# Fitting a minibinder to phosphopantetheine adenylyltransferase

How does a small protein cover a greasy patch while satisfying the polar groups around it? That was the problem posed by this site on phosphopantetheine adenylyltransferase from Chromobacterium violaceum, an enzyme of coenzyme A biosynthesis. Aromatic and aliphatic side chains lay close to charged residues and to loops with exposed backbone.

The target sequence: MKRAVYAGSFDPVTNGHLWMIREAVELFDELIVAVGVNPDKHCTFSVDERVALLREVTSGFSKLRVDVFENQFLVNYAQSVGANYIVRGIRTASDYEYERTMRYINSDLHPDITTLFLLPPREYAEVSSTMVKGLIGPRGWEGVIRQYLPEPVYRKMLSMYSEQ

The starting binder, 68 residues long: MKLFTVEELVKMSPEDIYKAFKKGRATIEQAIRVLLYYENQGDYKSMYRLARLFDEDGVPLMWLLGTD

A model of the two together, with the target as the first chain:
């Protein structure tokens, strides 16, 4: 059984995350999309909202489940769920240098867990939850953010921000 | 520059550990070992605080916690 974890805040899930999920789910027998809870971070969506959106946008995948974890290293969580792989995206050369260092440290902690790095295509390289949220405000923003979000997420963002 | 030991670092606040790193008195590997210490002690507030300090300065330790 080849099981992988793809972790993040997913606040909210974007088309960049969805690309990572589509690629990773095809590489493994099971993909766990894991929402990491950070009590020290101000999040736009509650944990329950983030999980619900993830489940909705990934409902078409049979080899995938959504989970939540907190208060532990990602590599310890991966071990606890029997995953031998962690999947992570890389966008820049400096991301690679830090991710390589972090990968080596994770390997020291749990040598049987391998981190795989995927390089998103150009159209997703700059897509992040923070980038999308930063586009809200100027007239026409509703049309601009649509391209970066799965439809259920886009509708949720509209309901949250457009009623102003 | 002479490094603090991990044993010395775990006695400091997250803010002071970060300052030690900026002065070259602590390494990224040592900071990660302090995060492991916090996890083992159940001191999750310090764990997230330390990781966030590094992450905001472009050293992405939040990735180790899966919350980036």
């Amino acid at each position: 059984m080849k099981r992988a974890v793809y972790a993040g805040s997913f606040d909210p899930v974007t088309n960049g995350h969805l690309w990572m999920i589509r690629e990773a789910v095809e590489l493994f027998d099971e993909l766990i999309v894991a929402v990491g809870v950070n009590p020290d971070k101000h999040c736009t969506f509650s944990v329950d909202e983030r999980v619900a959106l993830l489940r909705e946008v990934t409902s078409g995948f049979s080899k995938l489940r959504v989970d939540v974890f907190e208060n532990q290293f990602l590599v310890n969580y991966a071990q606890s769920v029997g995953a031998n792989y962690i999947v992570r995206g890389i966008r820049t050369a400096s991301d690679y240098e830090y991710e390589r260092t972090m990968r080596y440290i994770n390997s020291d902690l749990h040598p049987d867990i391998t981190t795989l790095f995927l390089l998103p295509p150009r159209e997703y390289a700059e897509v992040s939850s923070t980038m999308v949220k930063g586009l809200i405000g100027p007239r026409g923003w509703e049309g601009v953010i649509r391209q970066y979000l799965p439809e259920p997420v886009y509708r949720k963002m509209l309901s949250m921000y457009s009623e102003q | 520059m002479k490094l603090f030991t991990v044993e010395e670092l775990v006695k400091m606040s997250p803010e002071d550990i970060y300052k030690a790193f900026k002065k070259g008195r602590a390494t990224i590997e040592q900071a990660i070992r302090v995060l492991l210490y916090y996890e083992n002690q159940g001191d999750y507030k310090s764990m997230y605080r330390l990781a966030r300090l590094f992450d905001e300065d472009g050293v992405p330790l939040m990735w180790l916690l899966g919350t980036d």

Every structure and binding outcome here was computed, and nothing was measured. Each step was compared with the parent sequence, meaning the best design up to that point.

## Helices 4 and 5 and the loop between them

We begin with G58A, in a binder loop where glycine only grazed the target's Y98. Swapped into the parent sequence, this substitution impaired predicted binding. Alanine grazed Y98 too, and new contacts appeared elsewhere, including binder M62 against target N38. The contacts did not explain the decline, though the loop may have needed a backbone shape that glycine adopts more easily. G58 stayed.

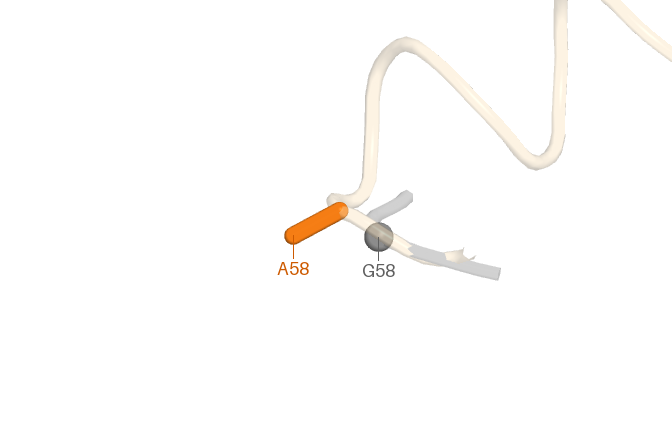
The binder's G58A substitution, with the old side chain gray and the new one orange; target residues are blue in the close-ups, but none is near enough to appear here. Here and below, any dashes link polar atoms that lie close in one sampled model; only those that persist from model to model count as bonds in the text.

Next came M47A, in the binder's helix 4, where methionine rested against the target's N71. With alanine there, predicted affinity fell sharply. No reliable bound arrangement emerged, so there were no new contacts to inspect. The long side chain plausibly supported both the interface and the binder's own fold, and it was retained.

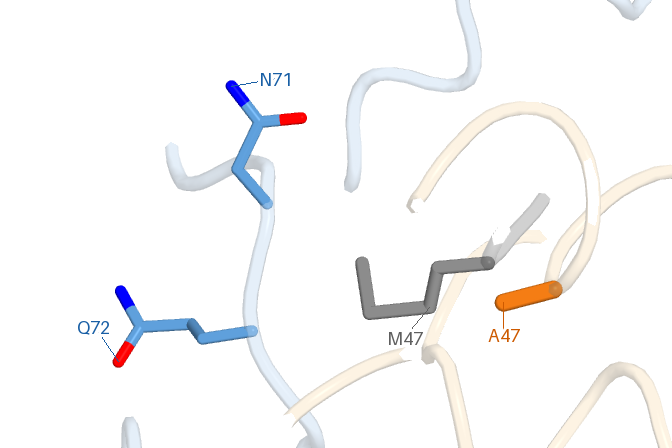
M47A on the binder, beside target N71 and Q72.

L64A shortened a helix 5 residue that lay against target F73 and M102 and made a backbone-to-backbone hydrogen bond with target L74. Relative to the parent sequence, predicted affinity increased. Alanine preserved all of these contacts, while binder E29 reached target T101 and binder W63 gained target Y98 and left T115. A smaller side chain may have let the helix settle more comfortably. L64A was carried forward.

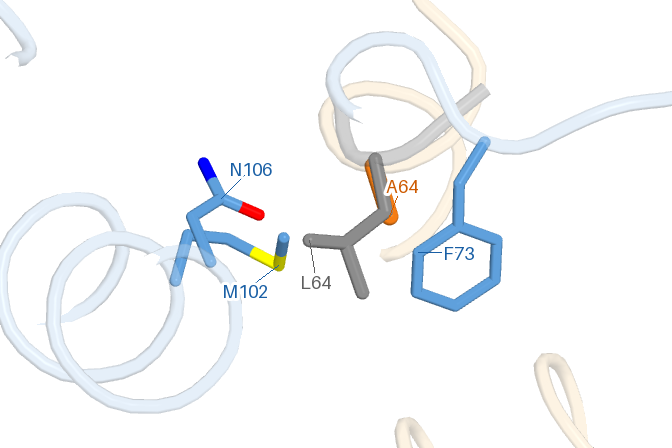
L64A on the binder, with target F73, M102 and N106.

## Helix 3 and its neighbors

L36K+R49Q changed two binder helices at once. L36, in helix 3, touched target F73 and L109, and R49, in helix 4, only brushed target D40. The pair yielded a binder predicted to grip far less firmly, and the complex could not be modelled with confidence. Putting a charged lysine against two hydrophobic residues was the likelier cause, although this step could not separate the substitutions. Both were discarded.

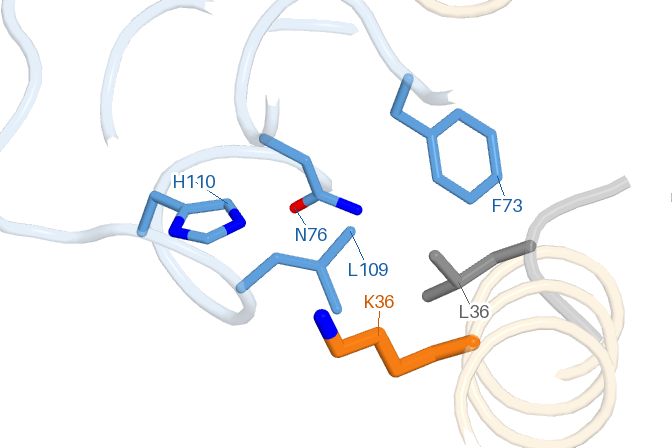
The binder's L36K substitution, among target F73, N76, L109 and H110.

In I28V+R52E, the binder's helix 3 isoleucine lay against target Y98, and its helix 4 arginine donated a hydrogen bond to the backbone of target D40. Set against the parent sequence, this variant's predicted binding was superior. Valine still touched Y98, while glutamate had no persistent target partner. The contacts offered no clear reason for the gain, and neither substitution could claim it alone, but the arginine's bond was evidently dispensable here. Both joined the parent sequence.

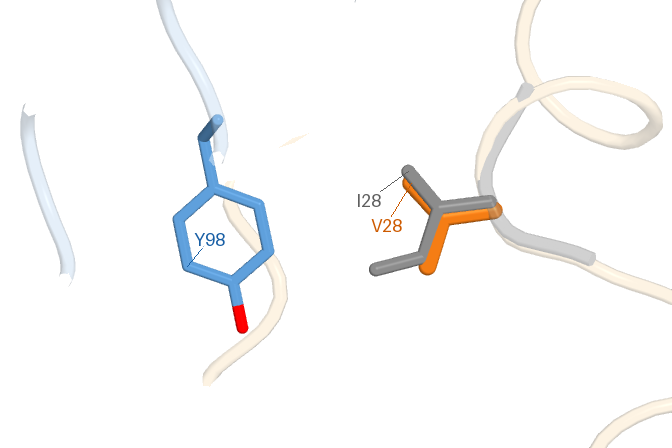
I28V on the binder, next to target Y98.

Then came R33K+P60Q. Binder R33, in helix 3, leaned on target I105 and formed a salt bridge with target D108, while the loop residue P60 sat against target Y98. Together, the substitutions severely impaired modelled binding. Lysine held no lasting contact despite keeping the charge, and glutamine traded Y98 for a hydrogen bond to target D95. Losing either arginine's reach or proline's ring could have been responsible. The parent sequence stood.

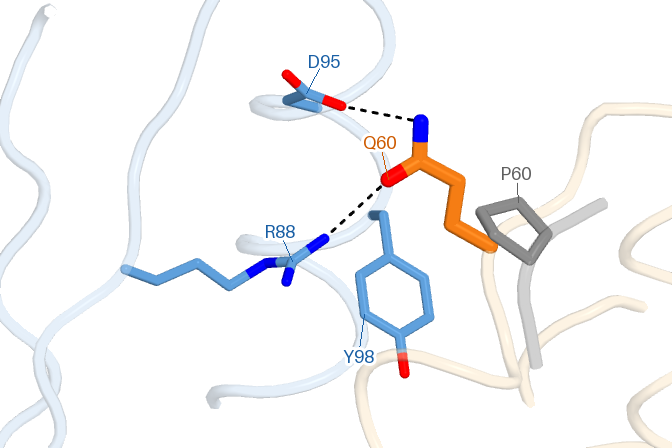
The binder's P60Q substitution, with target R88, D95 and Y98.

## The C-terminal tail

E29Q+D68P paired a helix 3 position, which touched target T101, with the binder's terminal residue. There, D68 made a backbone-to-backbone hydrogen bond with target S9 and a salt bridge with target R88. With both substitutions, expected affinity dropped steeply. Glutamine kept T101 and added target I105, whereas proline lost both polar interactions and simply lay against target G8. Proline has neither a backbone NH nor a charged side chain, making it the likelier culprit, though it was not tested alone. Neither substitution was kept.

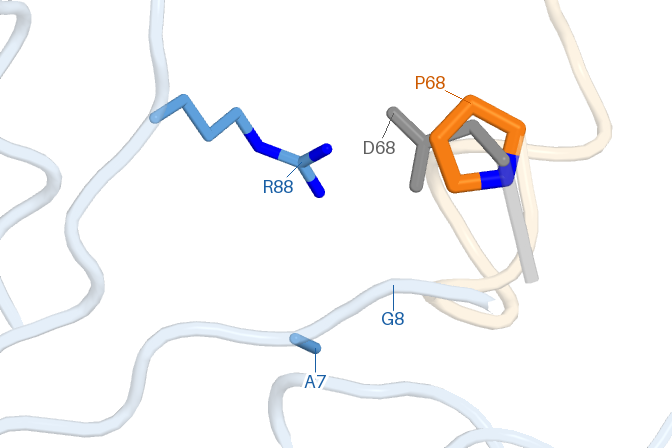
D68P on the binder, near target A7, G8 and R88.

D68W replaced that same aspartate, the partner of target S9 and R88, on its own. Predicted affinity decreased greatly. Tryptophan lay against target A7 and R88 and still bonded to S9 through its backbone, but the salt bridge was gone, as was the backbone bond between binder G66 and target G8. Both replacements at 68 were consistent with this spot preferring a small polar residue. D68 remained.

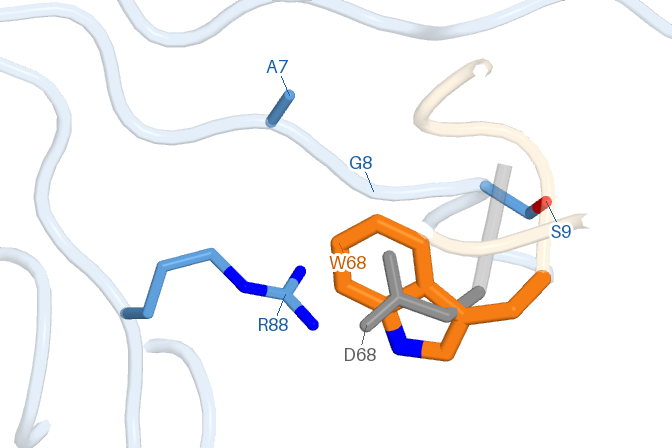
D68W on the binder, with target A7, G8, S9 and R88.

## Facing the target's Y98, D40 and F73

P60V returned to the binder proline that sat against target Y98, this time with no accompanying substitution. It produced a binder with a much weaker predicted grip. Valine scarcely reached the tyrosine. Similar size and hydrophobicity were apparently not enough, perhaps because proline's ring both fixed the loop and fitted the aromatic surface. Proline was kept.

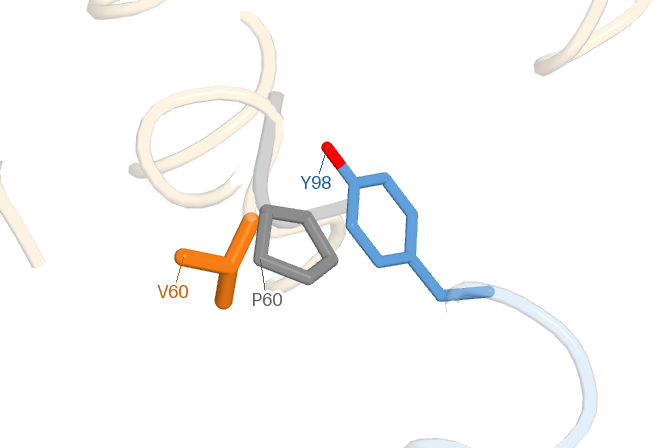
P60V on the binder, beside target Y98.

K45I altered a lysine in the binder's helix 4 that made only glancing contact with target D40. Compared with the parent sequence, the variant was predicted to be far inferior. Isoleucine's contact was just as marginal, so direct contacts did not account for this. Losing a positive charge near the aspartate, or placing a β-branched residue in a helix, might have mattered. The lysine stayed.

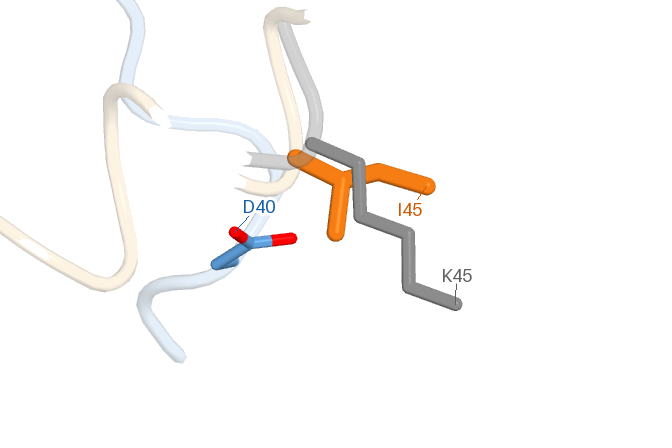
K45I on the binder, near target D40.

A64L restored the original leucine in the binder's helix 5, where alanine touched target F73 and M102 and bonded to the L74 backbone. Put back into the parent sequence, it impaired computed binding. Leucine made the same contacts, and a few appeared elsewhere, but binder I32 lost target M102. This agreed with the earlier step at 64 and suggested that extra bulk crowded the interface. Alanine was retained.

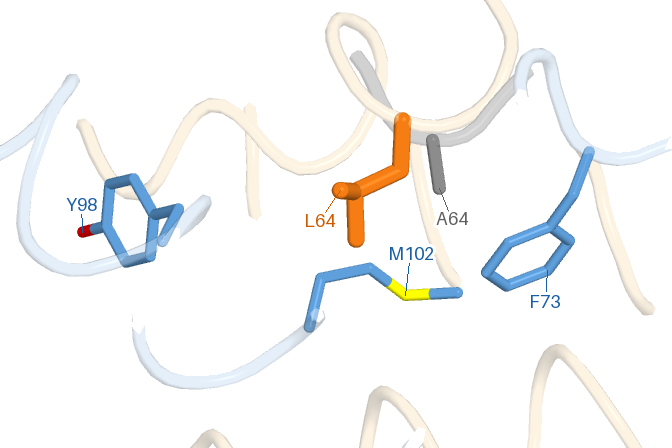
A64L on the binder, with target F73, Y98 and M102.

L36I exchanged the helix 3 leucine facing target F73 and L109 for its isomer. When the binder carried it, predicted affinity fell a long way. Isoleucine touched both residues, but binder R33 slipped off target I105. Branching nearer the backbone may have disturbed the helix's seating. Taken with the lysine variant, this suggested a need for leucine's shape as well as its hydrophobicity. L36 stayed.

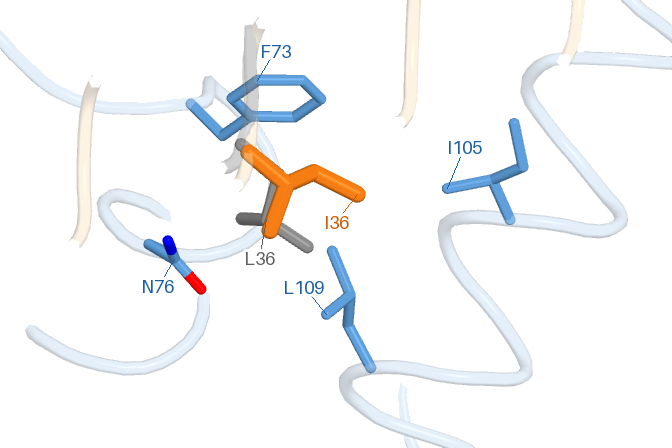
L36I on the binder, among target F73, N76, I105 and L109.

P60Y offered an aromatic ring in place of the binder proline resting on target Y98. Modelled affinity decreased heavily. The two tyrosines hardly met. Glutamine, valine and tyrosine had each given up close contact with Y98, which pointed to proline's particular geometry as the requirement. The parent sequence was unchanged.

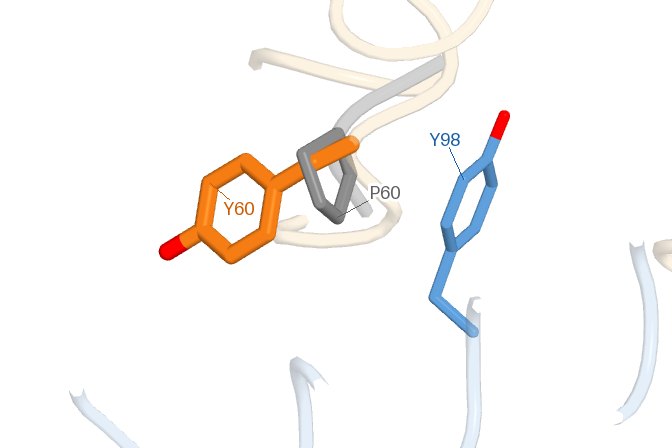
P60Y on the binder, next to target Y98.

## The binder's aromatic residues and helix 3

W63F shrank a helix 5 ring that lay among target R88, D95, Y98 and E99. The resulting binder was predicted to grip about as firmly as the parent sequence. Phenylalanine reached the same residues, although binder E29 and R33 lost target T101 and I105, respectively. A flat aromatic face seemed sufficient, without the indole NH. With no gain, W63 was retained.

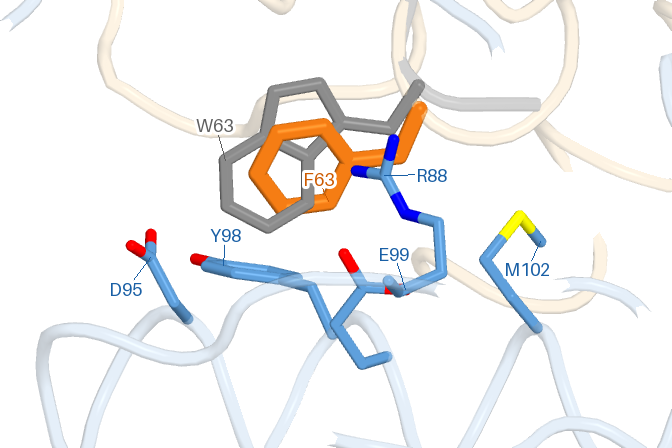
W63F on the binder, with target R88, D95, Y98, E99 and M102.

E39F+Y48F changed two of the binder's hydrogen-bonding residues. E39, in helix 3, touched target Q72 and bonded to target N76 and the F73 backbone. Y48, in helix 4, lay along target N38, P39, D40 and N71 and bonded to the V37 and N71 backbones. Against the parent sequence, predicted binding proved greatly inferior, with no trustworthy model of the complex. Phenylalanine's side chain could make none of those hydrogen bonds, which probably left target polar groups unpaired. The blame could not be divided, and both substitutions were dropped.

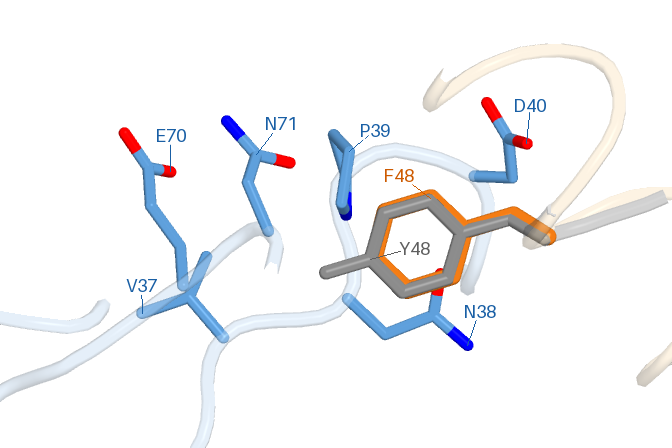
The binder's Y48F substitution, laid onto the earlier design's pose, with target V37, N38, P39, D40, E70 and N71.

I32L changed a helix 3 residue that nestled against target F73, M102 and I105. Introduced into the parent sequence, it boosted predicted binding. Leucine kept M102 and I105 and exchanged F73 for Y98. The tail also shifted: binder T67 bonded to the target G36 backbone, and binder D68 bonded differently to target S9 and lost its salt bridge with target R88. Leucine may have fitted this hydrophobic surface better while also suiting the helix, and the salt bridge was apparently not essential. I32L was carried forward.

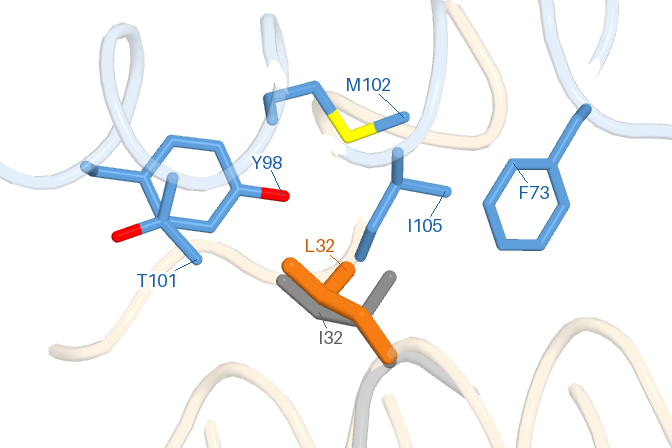
I32L on the binder, among target F73, Y98, T101, M102 and I105.

## The whole interface

The best design carried I28V+I32L+R52E+L64A. It was predicted to bind far better than the starting binder, with a confidently modelled interface.

Its sequence: MKLFTVEELVKMSPEDIYKAFKKGRATVEQALRVLLYYENQGDYKSMYRLAELFDEDGVPLMWALGTD

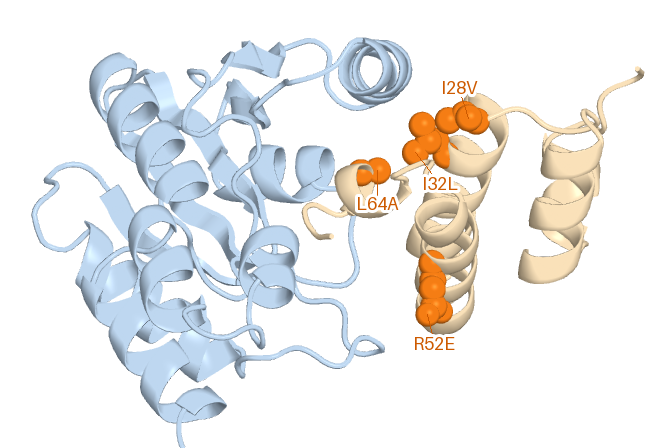
The final complex, with the target pale blue, the binder pale orange and the side chains that differ from the start as orange spheres.

So what did this target want? Against its F73, Y98, M102, I105 and L109, the predictions favored closely fitted hydrophobic side chains: leucine at binder positions 32 and 36, proline at 60 and a small alanine at 64. Either tryptophan or phenylalanine served at 63, and valine was accommodated at 28.

Around that patch, they favored keeping binder M47 against target N71 and K45 near target D40. Paired substitutions suggested, less directly, keeping the hydrogen bonds of binder E39 and Y48 and the salt bridge from binder R33 to target D108. The tail did best with a small polar residue at 68, alongside target G8 and S9.

The predictions argued against added bulk at binder positions 64 and 68, isoleucine or probably a charge at 36, and replacing G58 or P60 in the loop. Throughout, they favored a good fit over simply adding contacts.